Designing a minibinder against Streptomyces spectabilis N-acetyl-beta-hexosaminidase

An aspartate at the start of a strand is the most distinctive residue of this site on N-acetyl-beta-hexosaminidase from Streptomyces spectabilis. It offers a binder both a negative charge and an accessible backbone, with aromatic side chains nearby.

The target sequence is: MDVHALRSALRASGVPDGYHWIEGVHEPVPTPPDFVYLRGDGQGAWEVGTYERGAWQPLARGLDEAEACRRMLRLLT

The starting minibinder, of 79 residues, is: SLENIDELARAFREYLRENPAARENPSYAGQDVMERMGVSAEDRALFMLFVRRYGKRYGTPEEMFEAFLEELRARKARQ

Predicted starting complex, target first:
């Protein structure tokens, strides 16, 4: 699973656009007050976490894309 | 941890009683209590999502938090 397939799967599952944020694929504007995010860590791996009150709170780092996508899908569905 | 749902529910009720302003954001209040009691960050994130999806269905934060704890228990039992 890649980030584009993840975006499609989340929408197909009825997850509102304001509940998730996927770097380079779905970055809602204005920024929602809180959401689950998936972003690159700057070193070729991925990070999944929560965003609340302007703070990024990692849940898991160092994931490959497929694992990060599965983790995010599990959280949101 | 999750075997102590009654303790978590009691802790949340006490927290709101001692901190009435926390009722203005039950999501943050519940997450703070759960963190204090050692609930994982992932389970606390599930609470954040539960509040967004279902929070308006409950008349009080206490009812909402207790409903979440039962759902979390059921989710864990399926795993």
């Amino acid at each position: 699973m890649d980030v584009h397939a993840l975006r499609s799967a989340l929408r197909a599952s009825g997850v509102p656009d304001g509940y998730h944020w996927i770097e380079g694929v779905h970055e809602p504007v204005p920024t929602p007050p809180d959401f689950v995010y998936l972003r690159g860590d700057g070193q070729g791996a991925w990070e999944v976490g929560t965003y609340e009150r302007g703070a990024w709170q990692p849940l898991a780092r160092g994931l490959d894309e497929a694992e990060a996508c599965r983790r995010m899908l599990r959280l949101l569905t | 941890s999750l075997e102590n749902i009654d303790e978590l529910a009691r802790a949340f009720r006490e927290y709101l009683r001692e901190n009435p302003a926390a009722r203005e954001n039950p999501s943050y209040a519940g997450q703070d209590v759960m963190e204090r009691m050692g609930v994982s960050a992932e389970d606390r994130a599930l609470f954040m999502l539960f509040v967004r999806r279902y929070g308006k269905r409950y008349g009080t934060p206490e009812e909402m938090f207790e409903a979440f704890l039962e759902e979390l228990r059921a989710r864990k039992a399926r795993q």

The aspartate is target Asp34. The binder's fourth helix reaches it while spanning the target's strands and the helical residues Tyr19, Leu75 and Leu76; its third helix meets target Glu52 and Arg53. All structures and binding effects here are computed, and none is measured.

1. The first mutant, M48H, replaces a fourth-helix methionine that rests against target Asp34, Phe35, Thr50 and Glu52. Predicted binding is severely impaired relative to the starting design, which remains the current lead. No reliable bound arrangement emerges, but a rigid, polar ring probably fits this surface less well than a flexible, nonpolar chain.

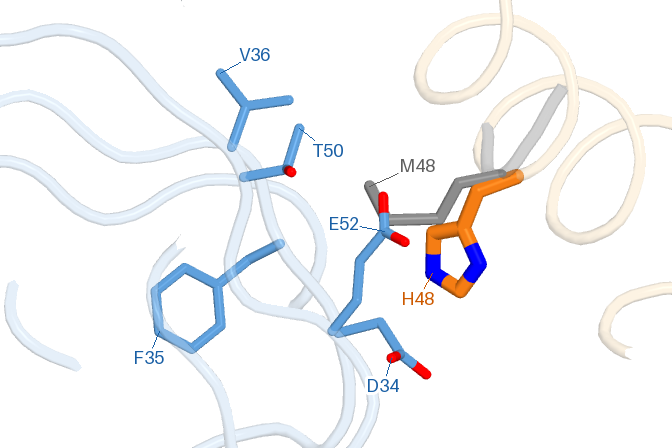
M48H is shown with the old side chain gray, the new one orange, and target Asp34, Phe35, Thr50 and Glu52 blue. Each close-up shows one of several predicted models, with close polar atoms joined by dashes; some don't hold up in repeat predictions, and the text doesn't count them.

2. E42Y removes a fourth-helix glutamate that forms a salt bridge with target Arg71 and touches Leu75. Computed affinity moves downward. The mutant cannot be placed with confidence; a bulky, stiff ring may be awkward here.

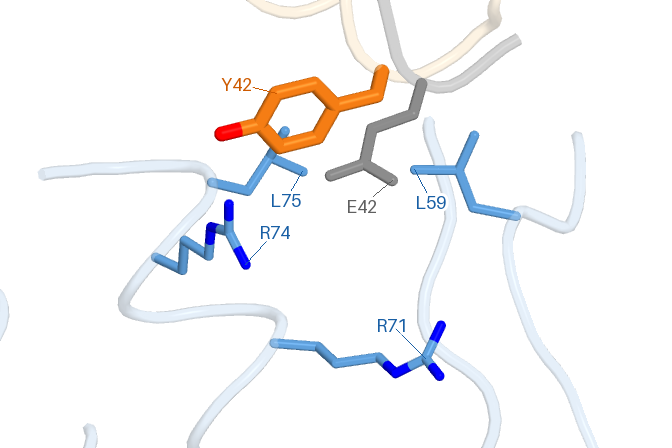
E42Y is shown with target Leu59, Arg71 and Leu75.

3. A45Y enlarges a fourth-helix alanine that only grazes target Thr50 and Leu59. The prediction is strongly unfavorable. The new contacts are uncertain, but there is probably too little room for tyrosine against the target's strands.

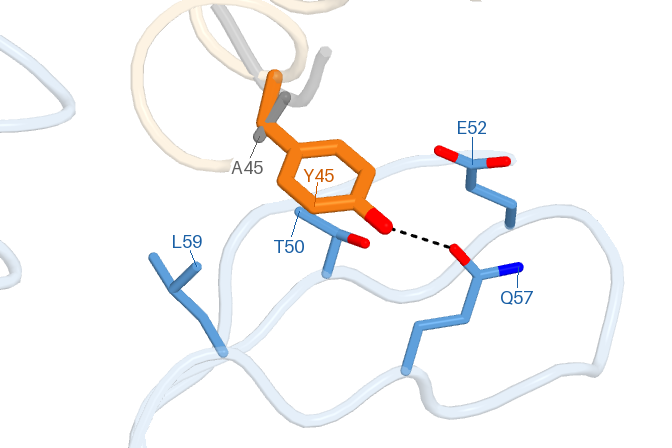
A45Y appears beside target Thr50, Gln57 and Leu59.

4. Y28Q exchanges a third-helix tyrosine lying against target Glu52 and Arg53. Modelled binding is impaired. No dependable complex results, though glutamine plausibly lacks the broad face that the ring offers these long side chains.

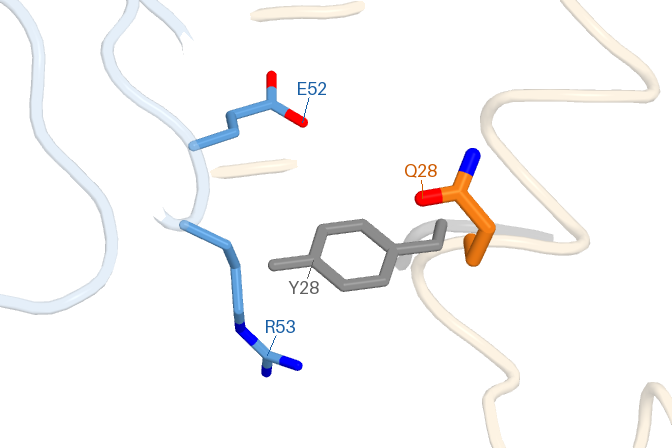
Y28Q is drawn with target Glu52 and Arg53.

5. R52E reverses a charge on the fourth helix. Binder Arg52 forms a salt bridge with target Asp34, hydrogen-bonds to the backbones of Gly18 and Asp34, and meets Tyr19 through packing and a bond from its own backbone. Expected affinity falls. The binding mode is unresolved, but glutamate may be repelled by Asp34 and cannot donate a hydrogen bond to its backbone.

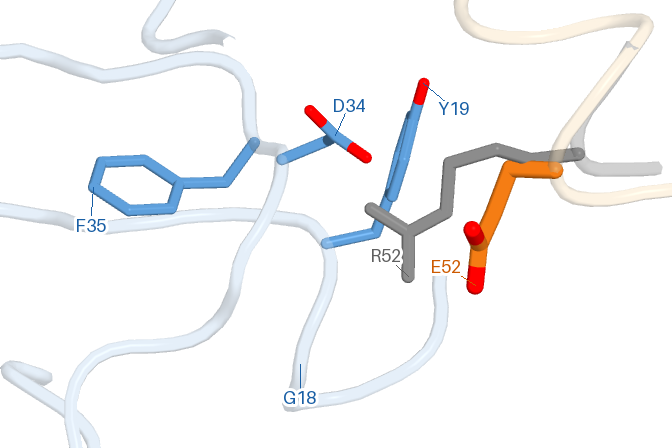
R52E appears among target Gly18, Tyr19 and Asp34.

6. E42S shortens the binder glutamate that contacts target Arg71 and Leu75. The computed verdict is strongly unfavorable. With no trustworthy placement to inspect, one inference is that serine is too short to reach the target.

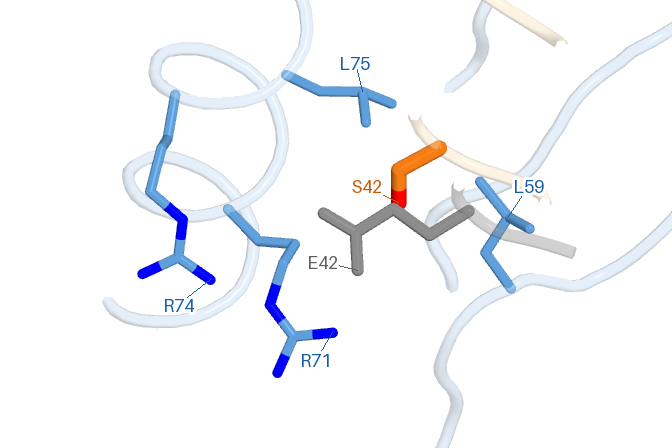
E42S is drawn near target Leu59, Arg71 and Leu75.

7. R52F puts an aromatic ring in place of the arginine engaging target Gly18, Tyr19 and Asp34. Predicted binding is impaired. The complex is poorly defined; any packing the ring offers may not repay the loss of side-chain hydrogen bonds.

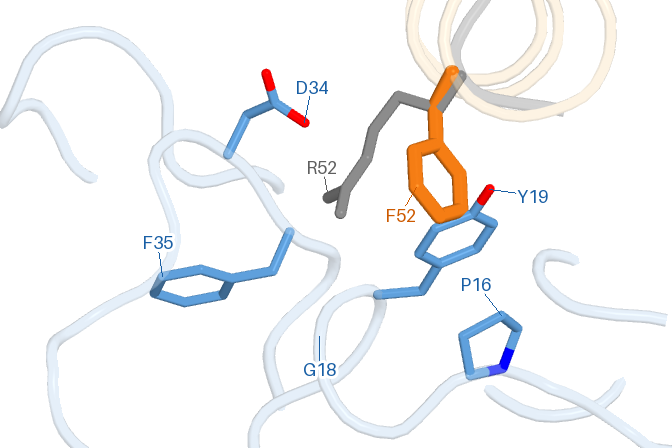
R52F is laid onto the earlier design's pose, beside target Gly18, Tyr19 and Asp34.

8. R52Q substitutes a neutral amide for that same arginine, with its contacts to target Gly18, Tyr19 and Asp34. Computed affinity moves upward, and this mutant becomes the current lead. Gln52 keeps the Tyr19 contacts and the bond to the Asp34 backbone, giving up the salt bridge and the Gly18 bond. Binder Tyr28 now touches and hydrogen-bonds to Asp34, while binder Arg53 leaves Tyr19. A smaller hydrogen-bond donor may let both helices settle around the aspartate.

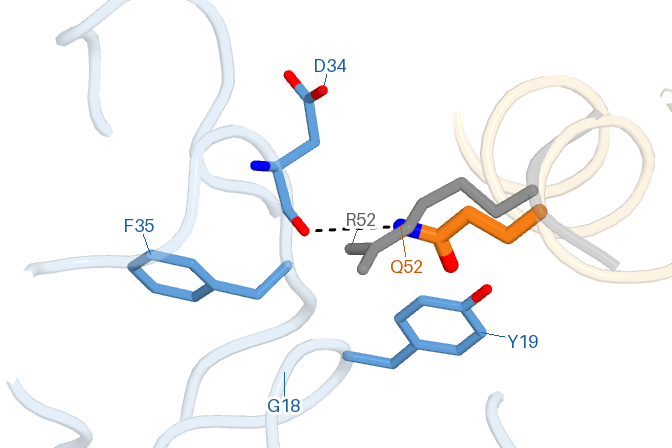
R52Q is shown with target Gly18, Tyr19 and Asp34.

9. S27R lengthens a third-helix serine that scarcely reaches target Glu52. The prediction is favorable, and the swap joins R52Q in the current lead. Arg27 forms a salt bridge with target Asp34, and binder Ala41 meets target Gln57, although binder Glu42 loses its bridge to target Arg71. Pairing the aspartate's charge from the third helix probably accounts for the gain.

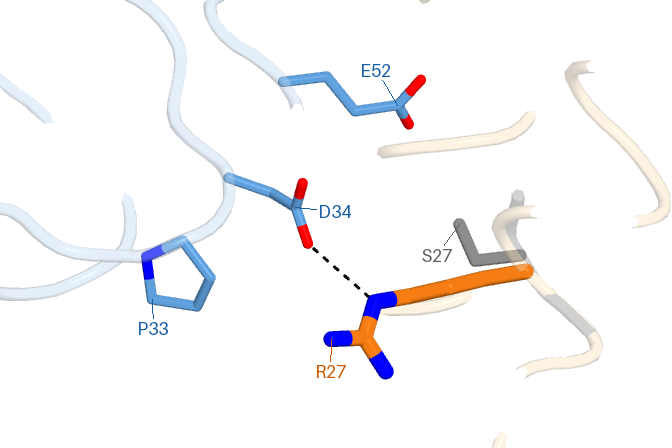
S27R appears beside target Pro33, Asp34 and Glu52.

10. E42M replaces a glutamate that by now only brushes target Leu59. Modelled binding is improved, and this swap is also carried forward. Met42 lies against Leu59, suggesting that a long, pliable, nonpolar chain suits this spot better than an unpaired charge. Tyrosine and serine lack that combination, though both were tried in a different background.

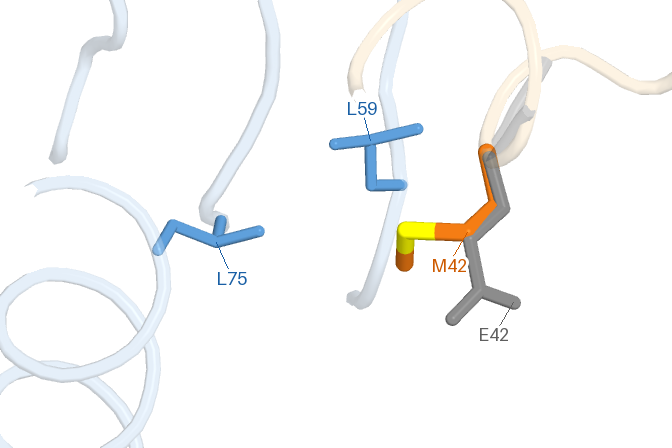
E42M is drawn with target Leu59 and Leu75.

11. D32A trims a third-helix aspartate that forms a salt bridge with target Arg53 in the current lead. Expected affinity drops sharply. No convincing complex is found, and the missing charge pair may be needed to position this helix.

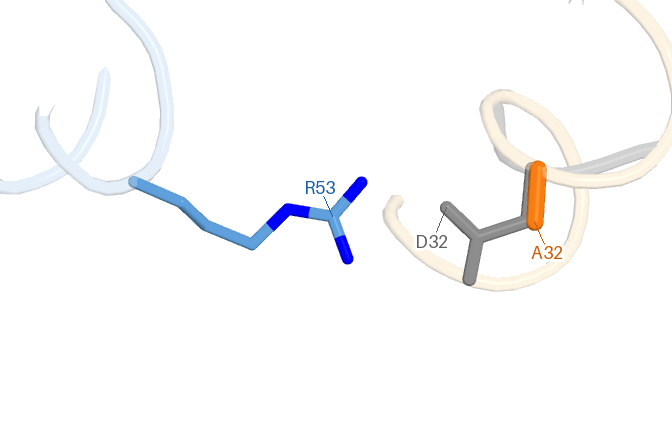
D32A is overlaid on the earlier design's pose, next to target Arg53.

12. Y28E replaces the tyrosine that hydrogen-bonds to target Asp34 and lies against Asp34, Glu52 and Arg53. The computed call is strongly unfavorable. Its contacts cannot be assigned, but glutamate, like glutamine, forfeits the ring, and it probably adds repulsion from the target's acidic residues.

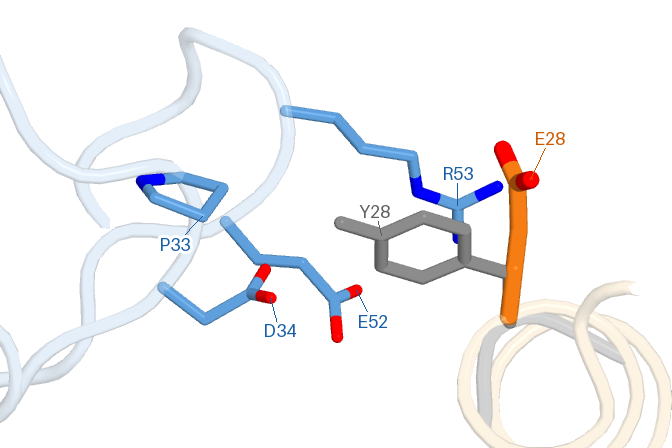
Y28E is laid onto the earlier design's pose, among target Asp34, Glu52 and Arg53.

13. R53E alters the binder's own Arg53, on the fourth helix, which now hydrogen-bonds to the backbone of target Leu75. Predicted binding is greatly impaired. The glutamate finds no lasting partner, the binder shifts, and its Tyr28 loses contact with target Glu52. Backbone carbonyls at the end of a helix generally favor a positive donor, which may explain the loss.

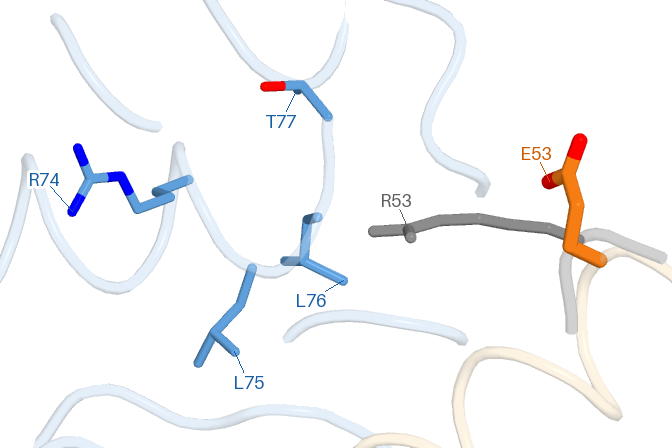
R53E appears near target Arg74, Leu75, Leu76 and Thr77.

14. Q52I exchanges the glutamine that touches target Tyr19 and bonds to the Asp34 backbone. Modelled affinity moves steeply downward. Ile52 retains the packing but not the bond. Binder Arg27 gains packing against Asp34, while binder Tyr28 and Ala41 part from target Glu52 and Gln57, respectively. Nonpolar contact alone appears insufficient here.

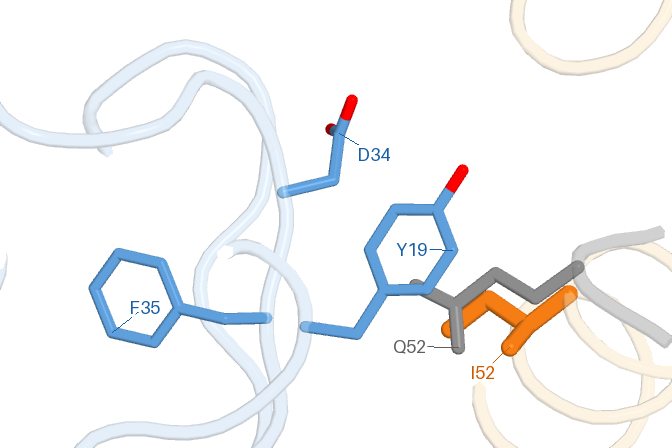
Q52I is shown with target Tyr19, Asp34 and Phe35.

15. Q52R restores the original arginine where glutamine meets target Tyr19 and Asp34. The prediction is strongly unfavorable. The bound geometry is uncertain, but the longer, charged chain might crowd binder Arg27 and Tyr28 around the aspartate.

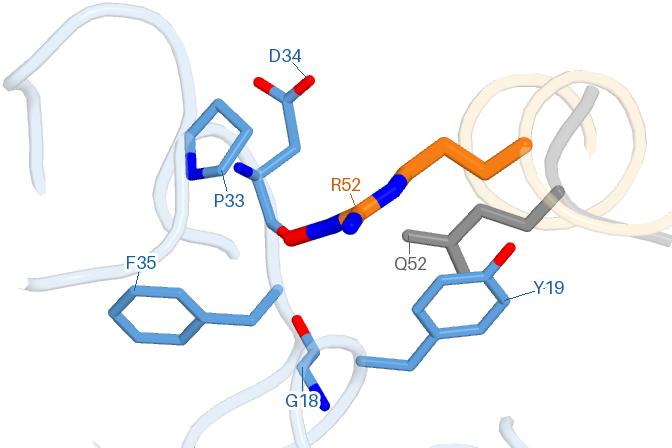
Q52R is drawn among target Gly18, Tyr19 and Asp34.

16. Q31Y enlarges a third-helix glutamine resting on target Glu52. Computed binding is severely impaired. There are no reliable contacts to explain this, although the ring may simply be too large.

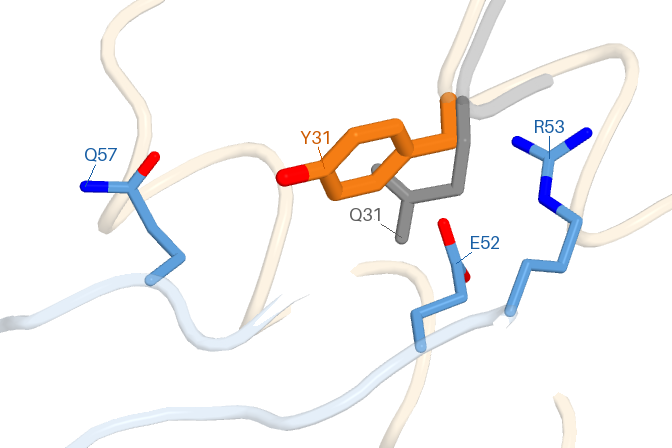
Q31Y is overlaid on the earlier design's pose, with target Glu52, Arg53 and Gln57.

17. Q31S shortens the same glutamine beside target Glu52. Expected affinity is essentially unmoved, so the current lead stands. Ser31 hydrogen-bonds to Glu52 and binder Arg27 gains packing against target Asp34, perhaps offsetting the lost glutamine contact.

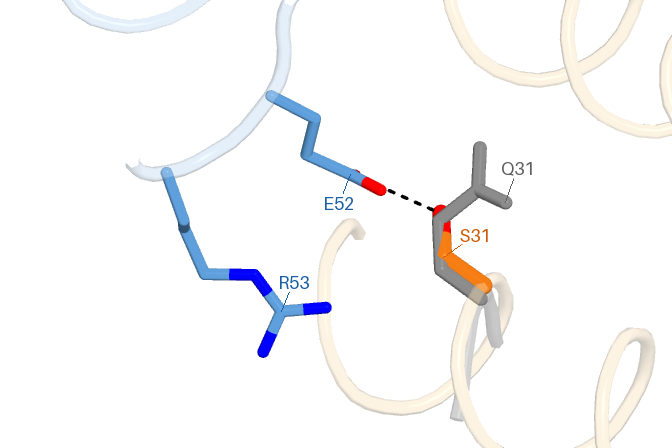
Q31S appears beside target Glu52 and Arg53.

The best design overall is S27R+E42M+R52Q, which has a confidently modelled interface and is predicted to bind far better than the start.

Its sequence is: SLENIDELARAFREYLRENPAARENPRYAGQDVMERMGVSAMDRALFMLFVQRYGKRYGTPEEMFEAFLEELRARKARQ

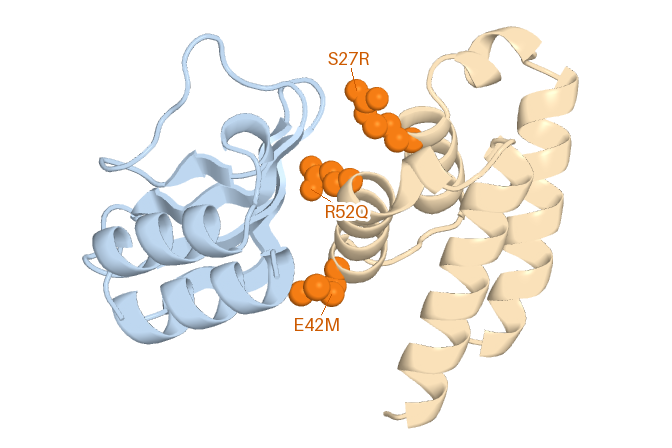
The final complex shows the target in pale blue and the binder in pale orange, with the S27R+E42M+R52Q side chains as orange spheres.

The predictions favor a binder that surrounds target Asp34 with complementary partners: Arg27 for its charge, Tyr28 for packing and a hydrogen bond, and the neutral amide of Gln52 for its backbone and for nearby Tyr19. They also favor an acid at binder position 32, facing target Arg53, and a positive donor at binder position 53, facing the backbone of target Leu75. Nonpolar binder residues complete the interface, with Met48 on target Asp34, Phe35 and Thr50, Met42 and the small Ala45 on Leu59, Ala41 on Gln57, and Leu49 on Leu75. Binder position 31 accepts either glutamine or serine.

The predictions disfavor glutamate at binder positions 28, 52 and 53, tyrosine at 31, 42 and 45, serine at 42, and histidine at 48. They also argue against losing the ring at 28 or the acid at 32, and against replacing Gln52 with arginine or a purely hydrophobic side chain.